Interviewer: The target is the Hcp1 family type VI secretion system effector from Fimbriimonas ginsengisoli.

Target sequence: MPIYMNLQGIEGDSTSEQFRNWFEVSSFSWGETQAASQSGGGGGAGKVHFQDLNITKRAGKGSPLLMLACASGRHLPAVQLVVTNAHGNHDRVFERFTLTDVLISSYQIEGDWASNPTDSLSLNFAKIQFEQAVGRGDGSVDFQSASWDARANKGG

Starting design, a minibinder: SEEEARERAEREVREEVYEMLEAYKRARRRESGESEEADEATDRLIDRAAEEVLEEAFGESRAAGKPPPYPAIVAVEVLMRAMAS

This is the structural model for those sequences.
């Protein structure tokens, strides 16, 4: 189940015809929490906290540039993360995350000289859109989507 | 020979590390806002650190009987060392 990530403005190592120069991702995680409010006055709504999207990948040619982008606080306009499965001679997109107004909030590299080094990074974002392919009863596939504005929800 | 293959592999790692470091230098200069002299001084620190780190990494991997290091981790170590100096 290949996973690919595109960071607008920073190239990765992918030689996939379909995802050329994207990053090949080993794993990702994302979640959200709803903060419970304890204030009086009849139960005001809590603020939703979105976790940063966490990425683990093998270190490659883009690793120094990811480190620089994190250190400099560089704004990335968009990030796409796609989960694919094999379909004939290409990968079919099964899930897609689209992040808008992204900061690399953390960067780590782990390994020694002789091991396969891995990068870990966290992506903070203003907005996230999630799309997923779902099967219909007639064998066709639909896409379901949801989107959230994480920064507009802040403070509220 | 085995030694010739090792030397070739180390040369390839060195070349890839410097390619990554040159890309880093270009990206950094676009964002730095510093004088050309300051940027050149930073580049010299990176180059000095690169020679030190590569020598250490090749020496350690040979002593351990292991392949030459992956270029990306060497490049990141170079940058961390250069920026700490």
């Amino acid at each position: 189940m290949p996973i690919y990530m595109n960071l607008q403005g920073i190239e990765g190592d992918s030689t996939s015809e379909q995802f050329r120069n994207w990053f090949e991702v080993s794993s990702f995680s994302w979640g959200e929490t709803q903060a419970a409010s304890q204030s009086g006055g009849g139960g005001g709504a809590g603020k939703v906290h979105f976790q940063d999207l966490n990425i683990t990948k093998r270190a490659g040619k883009g690793s120094p540039l990811l480190m620089l982008a994190c250190a400099s606080g560089r704004h990335l306009p968009a990030v796409q993360l796609v989960v694919t499965n094999a379909h004939g001679n290409h990968d079919r997109v099964f899930e897609r995350f689209t992040l808008t107004d992204v900061l690399i909030s953390s960067y780590q590299i782990e390994g020694d000289w002789a091991s396969n080094p891995t990068d870990s990074l966290s992506l903070n974002f203003a907005k996230i859109q999630f799309e997923q392919a779902v099967g219909r009863g007639d064998g066709s596939v639909d896409f379901q989507s949801a989107s959230w504005d994480a920064r507009a929800n802040k403070g509220g | 020979s085995e030694e010739e293959a090792r030397e070739r592999a180390e040369r390839e790692v060195r070349e890839e590390v410097y390619e990554m470091l040159e890309a880093y230098k270009r990206a950094r200069r676009r964002e730095s806002g510093e004088s050309e002299e300051a940027d050149e001084a930073t580049d010299r620190l990176i180059d000095r650190a690169a020679e030190e780190v590569l020598e250490e990494a090749f020496g350690e991997s040979r002593a351990a009987g292991k392949p030459p290091p992956y270029p990306a981790i060497v490049a990141v170590e170079v940058l961390m060392r250069a920026m700490a100096s």

Designer: Every structure and every change in binding here is a computed prediction, unconfirmed by measurement.

Interviewer: The first mutant has A to E at position 27 and A to Q at position 72. How does that change binding?

Designer: It is predicted to erode binding. Binder A27, in helix 1, grazes target L65 and L68, while A72, in helix 3, sits against target A59 and G60. Larger polar side chains may fit poorly there, but the mutant cannot be placed reliably, so the starting design remains the current lead.

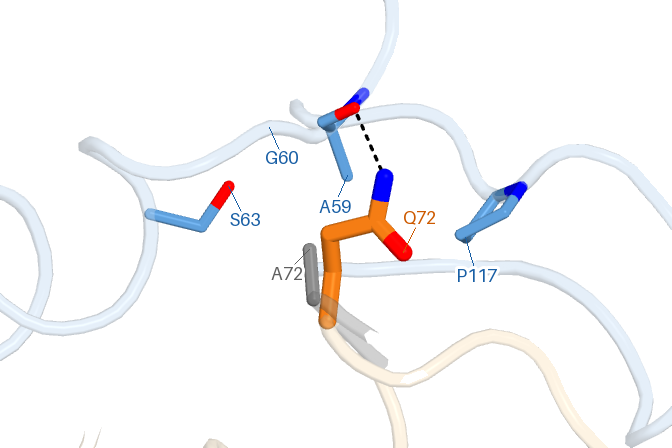
A to Q at binder position 72 near target A59, G60, S63 and P117, with the old side chain gray, the new one orange and target residues blue. In every panel, a dashed line is a polar contact in that particular model; some don't hold up in repeat predictions, and the text doesn't count them.

Interviewer: Is binding lower or higher after S to T at position 61 and I to L at position 73?

Designer: Higher, by prediction. In helix 2, binder S61 has no lasting contact, whereas T61 reaches target W113, plausibly through its extra methyl group. In helix 3, L73 keeps isoleucine's contacts with target I109, D112, W113 and P117, giving up G111. Either replacement could be responsible, and both enter the current lead.

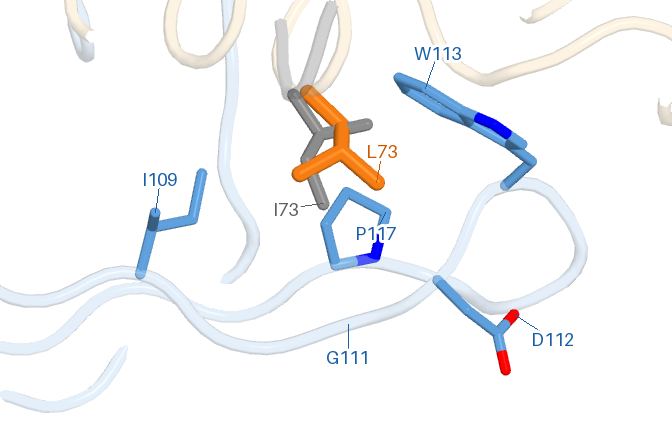
I to L at binder position 73, among target I109, G111, D112, W113 and P117.

Interviewer: Would you expect A to V at position 57, with M to S at position 83, to destabilise the complex?

Designer: Yes, that is likely. Binder V57 still meets target W113, but its helix 2 neighbours V53 and E60 lose that ring, along with E60's hydrogen bond. The branched valine may crowd the site. In helix 3, S83 also gives up methionine's contact with target M67. Neither is kept.

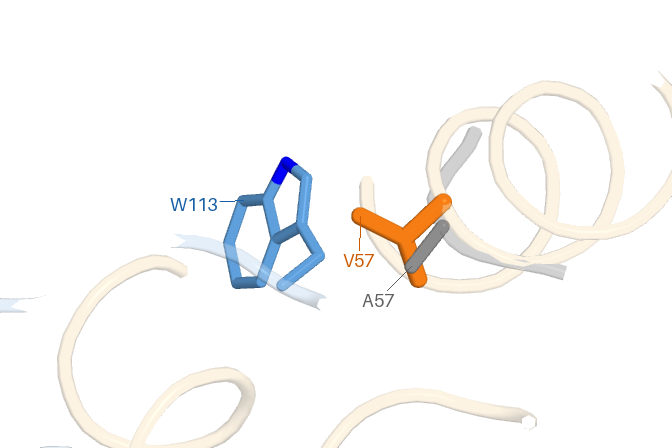
A to V at binder position 57, beside target W113.

Interviewer: What happens with A to Q at position 72 and M to L at position 80?

Designer: Predicted binding weakens. Binder Q72 keeps target A59 and G60, adds P117 and hydrogen-bonds to the A59 backbone. L80, in helix 3, meets target M67 as methionine does. However, binder V53 loses target W113. Both mutants containing Q72 fare worse, which casts suspicion on it without isolating it. The current lead stands.

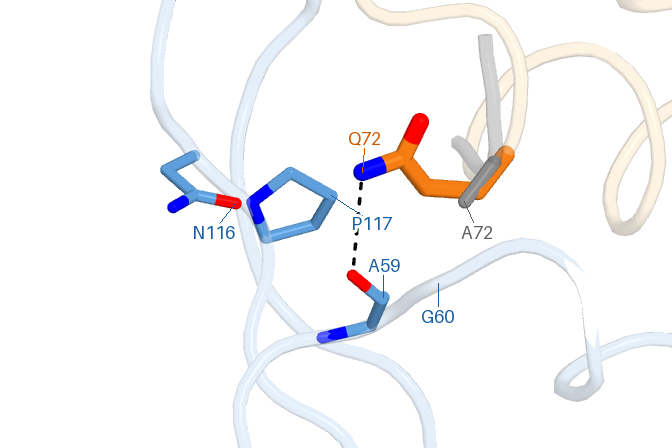
A to Q at binder position 72, with target A59, G60, N116 and P117.

Interviewer: Does binding rise or fall with A to Y at both positions 23 and 57?

Designer: It falls sharply in the prediction. Binder A23, in helix 1, only brushes target L65, and A57 lies against target W113. No dependable bound arrangement emerges with the tyrosines, so both are dropped. I suspect there is too little room for a ring at one or both sites.

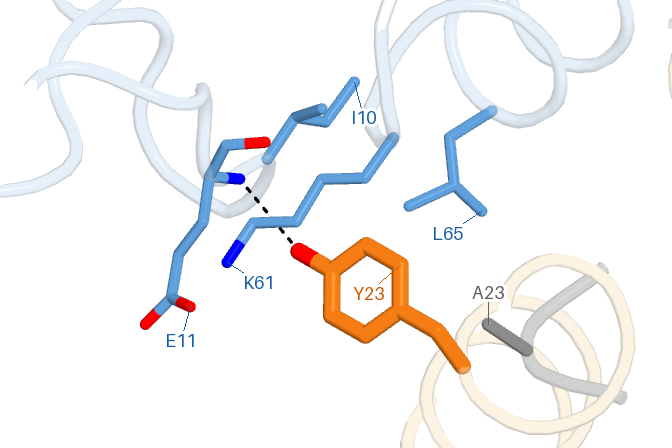
A to Y at binder position 23, near target I10, E11, K61 and L65.

Interviewer: Should R to L at position 28 destabilise the complex?

Designer: No, stability likely stays about the same. Both side chains rest on target L68 from helix 1. Arginine's hydrocarbon stem probably supplies what leucine would, with its charge mattering little. The current lead keeps R28.

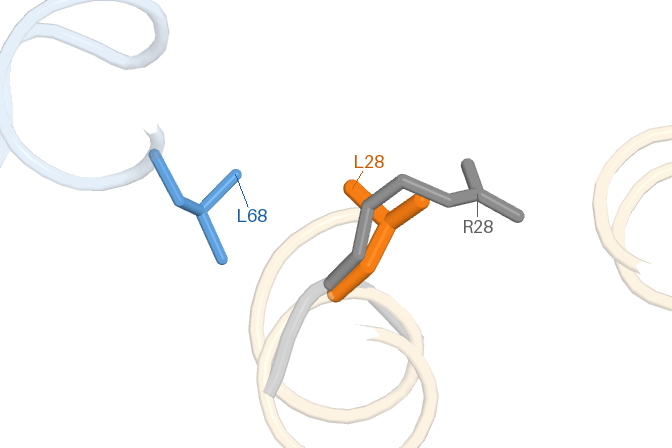
R to L at binder position 28, next to target L68.

Interviewer: Briefly, what does R to E at position 44 do?

Designer: It leaves predicted binding essentially as is. This helix 2 position has no consistent contact with the target in either form, which probably explains why reversing its charge matters so little. R44 stays.

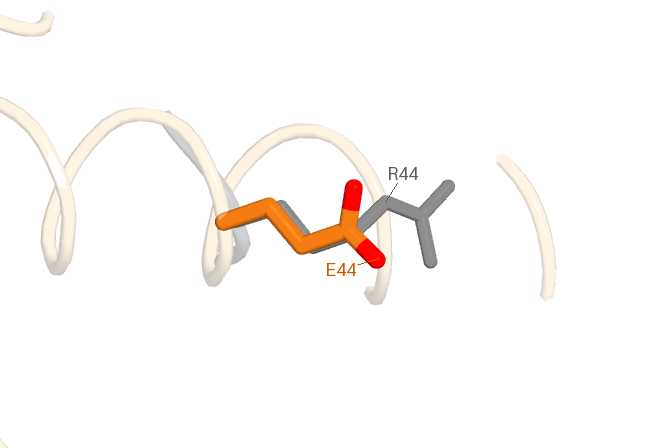
R to E at binder position 44, with no target residue close enough to be drawn.

Interviewer: Is binding lower or higher after V to L at position 74?

Designer: Predicted to be lower. Binder V74, in helix 3, touches target W113, and with leucine the binder's placement becomes uncertain. Both are hydrophobic, so I infer that leucine's longer reach or different branching suits this spot less well. Valine is retained.

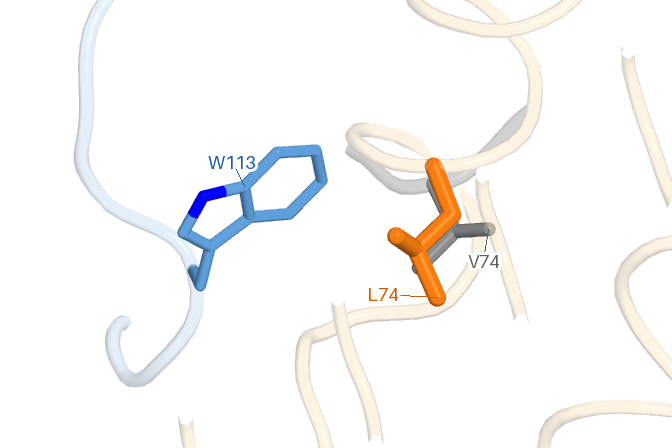
V to L at binder position 74, beside target W113.

Interviewer: Would T to F at position 61 and E to F at position 77 destabilise the complex?

Designer: Yes, severely, according to the prediction. Binder T61 and E77 both contact target W113, from helices 2 and 3. Phenylalanine can pair well with tryptophan, but this mutant yields no trustworthy complex. The added rings may overfill the space around W113. Neither is adopted.

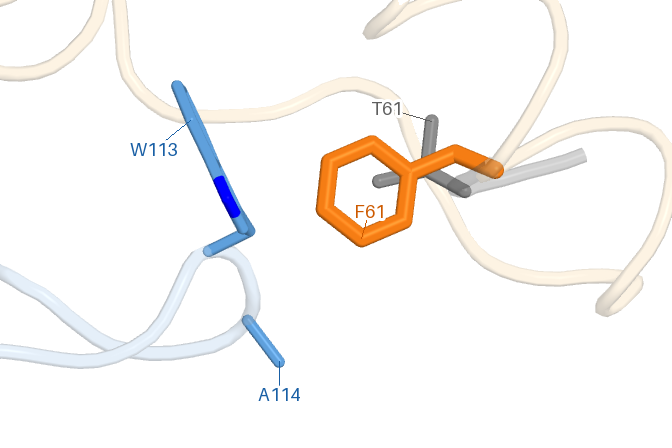
T to F at binder position 61, near target W113 and A114.

Interviewer: How do Y to F at position 24 and A to W at position 57 affect binding?

Designer: They are predicted to erode it greatly. Binder Y24, in helix 1, covers target P64 and L68, and phenylalanine removes only its hydroxyl. Tryptophan adds far more bulk where A57 meets target W113. The new contacts cannot be resolved, but every enlargement of A57 has accompanied a loss, making it my main suspect. The current lead is unchanged.

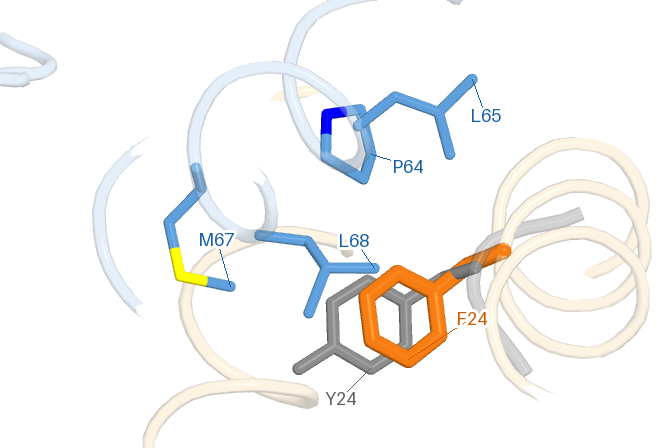
Y to F at binder position 24, with target P64, L65, M67 and L68.

Interviewer: Does binding go down or up with E to R at position 77 and M to E at position 83?

Designer: Up, in the prediction. Binder R77 keeps the contact with target W113 and adds a hydrogen bond to the target's G111 backbone, which arginine's long, hydrogen-donating side chain suits. E83 only skims target M67, so methionine's closer contact there seems dispensable. The credit cannot be divided, and both join the current lead.

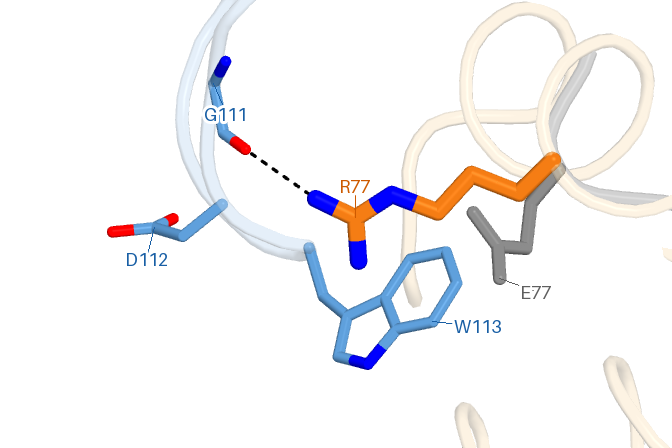
E to R at binder position 77, near target G111, D112 and W113.

Interviewer: Do you expect E to L at position 31 and Y to R at position 70 to destabilise the complex?

Designer: No, I expect about the same stability. In helix 1, binder L31 trades glutamate's hydrogen bond to target S72 and salt bridge with target R74 for hydrophobic contact with L68. In the loop before helix 3, R70 keeps the backbone hydrogen bond with target W113 and the contact with P117. It hydrogen-bonds to N116 but loses A114 and S115. Gains and losses may cancel, and neither replacement is kept.

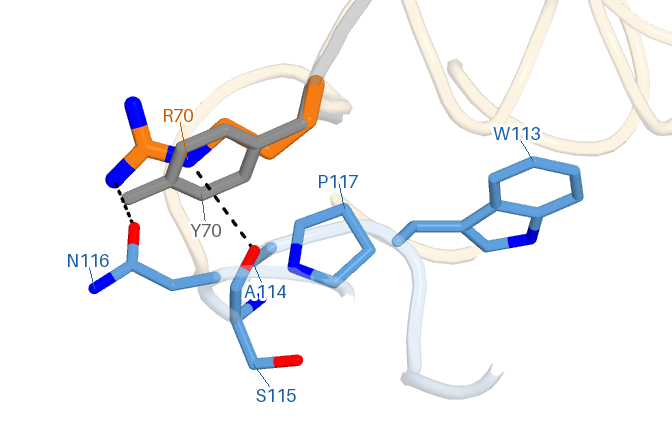
Y to R at binder position 70, along target W113, A114, S115, N116 and P117.

Interviewer: What is the effect of E to W at position 60 and L to V at position 73?

Designer: Modelled binding declines. Binder W60 touches target D112 and W113 but lacks glutamate's hydrogen bond to W113. The shorter V73 keeps target I109, W113 and P117 but loses D112. Either the missing bond or the reduced filling could matter, so E60 and L73 remain.

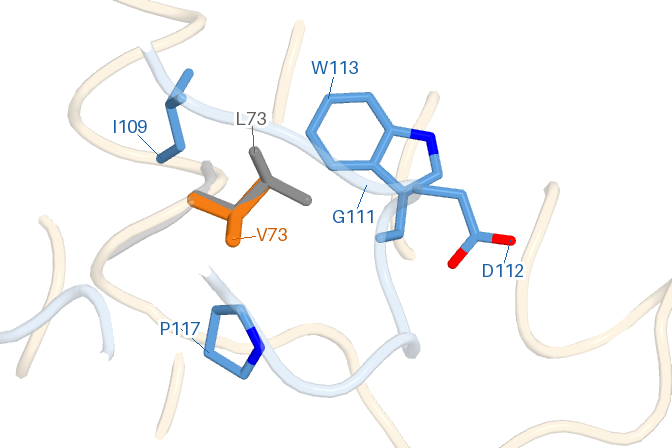
L to V at binder position 73, among target I109, G111, D112, W113 and P117.

Interviewer: Is binding lower or higher after M to Q at position 80?

Designer: Higher, as computed, and this single replacement enters the current lead. Binder Q80 lies against target M67 just as methionine does, while binder R77 loses its hydrogen bond to the G111 backbone. The contacts don't explain the gain, though they suggest that bond is not essential.

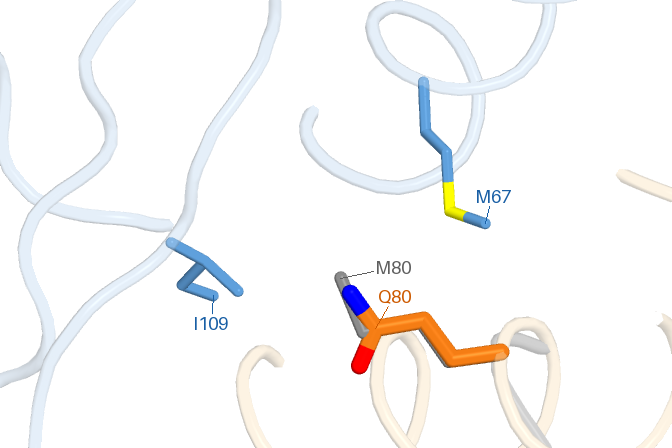
M to Q at binder position 80, beside target M67 and I109.

Interviewer: Would E to I at position 19 and A to L at position 75 destabilise the complex?

Designer: Yes, a large loss is predicted. Binder E19, in helix 1, has marginal contact with target K61, as A75, in helix 3, does with target P64. The mutant has no convincing bound position and is set aside. Isoleucine removes a negative charge near a lysine, and leucine may not fit where alanine does.

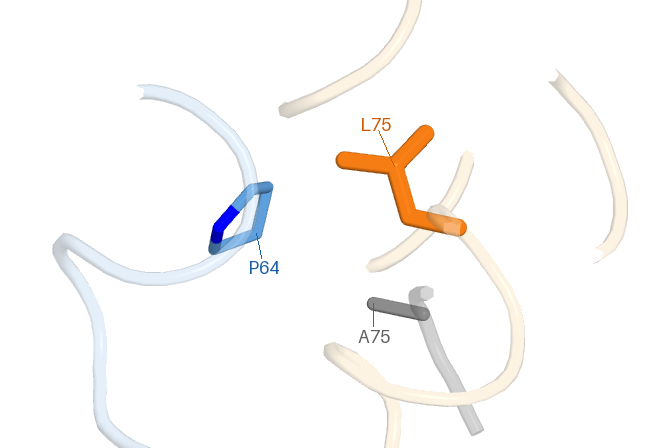
A to L at binder position 75, near target P64.

Interviewer: How does binding respond to E to K at position 19 and M to F at position 20?

Designer: It is predicted to drop steeply. Binder K19 makes no sustained contact, and its charge may repel target K61. Binder M20 spans target K61 and P64, whereas the stiffer phenylalanine reaches only K61. Both could contribute, and neither is carried forward.

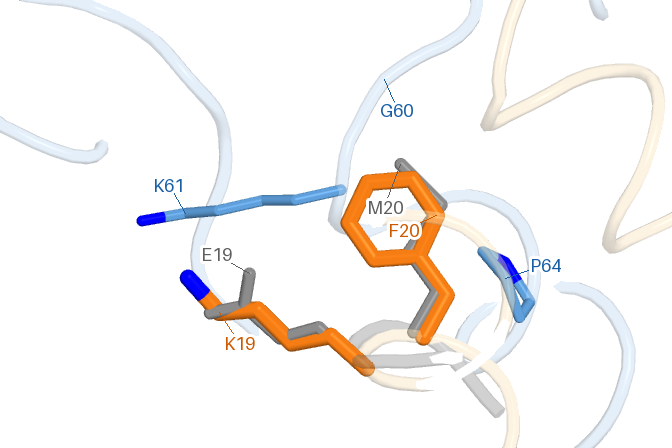
M to F at binder position 20 and E to K at position 19, with target G60, K61 and P64.

Interviewer: Is binding weaker or stronger with K to H at position 66 and L to E at position 73?

Designer: Much weaker, by prediction. Binder K66, in the loop, touches target A114, and L73 nestles among target I109, D112, W113 and P117. The mutant's docking is too uncertain to read, but glutamate would put a negative charge in largely hydrophobic surroundings beside an aspartate. That seems the likelier cause. Both replacements are discarded.

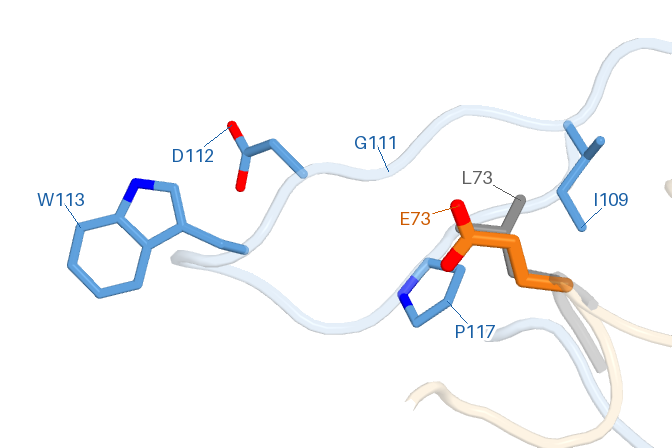
L to E at binder position 73, among target I109, G111, D112, W113 and P117.

Interviewer: Would you expect E to Q at position 19 and V to H at position 76 to destabilise the complex?

Designer: Yes, markedly, in the model. Binder Q19 loses glutamate's faint contact with target K61. In helix 3, V76 meets target S63 and I109, while H76 keeps I109 but swaps S63 for M67, perhaps because its polar ring fits badly. Every mutant replacing E19 fares much worse, but each carries another replacement, so its role is unproven. The current lead holds.

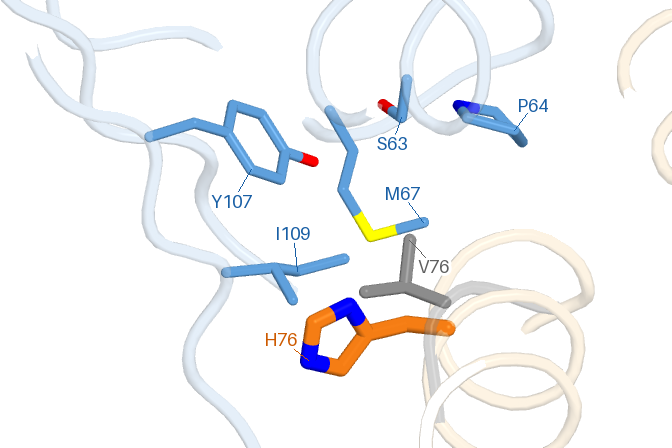
V to H at binder position 76, with target S63, P64, M67, Y107 and I109.

Interviewer: Which design is best overall?

Designer: The one carrying T61, L73, R77, Q80 and E83. Its predicted binding is far better than the starting design's, and its interface is modelled with confidence.

Final sequence: SEEEARERAEREVREEVYEMLEAYKRARRRESGESEEADEATDRLIDRAAEEVLEEAFGETRAAGKPPPYPALVAVRVLQRAEAS

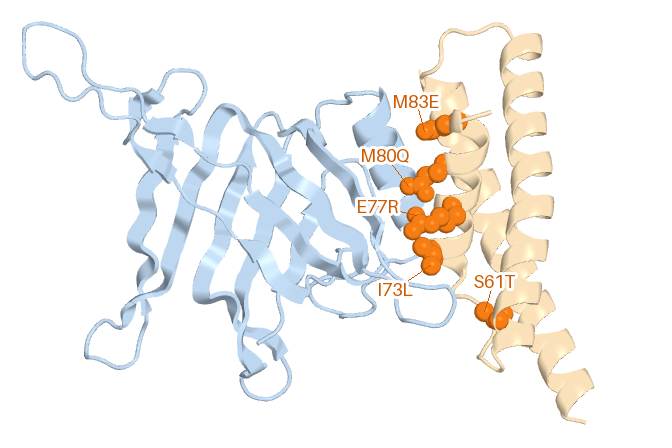
The whole final complex, with the target pale blue, the binder pale orange and side chains that differ from the start as orange spheres.

Interviewer: What does this target want from a binder?

Designer: The predictions favor a close fit around target W113, supplied by binder V53, A57, E60, T61, P69, L73, V74 and R77, with a backbone hydrogen bond from Y70. They favor small or modest side chains at 57, 61 and 74, a hydrogen-bonding glutamate at 60, and leucine at 73, which also reaches target I109 and P117.

Along the target's helical patch around P64, M67 and L68, they favor hydrophobic cover from binder M20, Y24 and L79, with compact V76 against target S63 and I109. Glutamine is preferred to methionine at binder position 80, while 28 and 44 tolerate the changes tried.

They argue against extra aromatic bulk around target W113, a negative charge at binder position 73, enlarging the binder's alanines at 23, 27, 72 and 75, and giving up its E19. Those cautions come from paired replacements, so they are less certain than the preferences for V74 and Q80.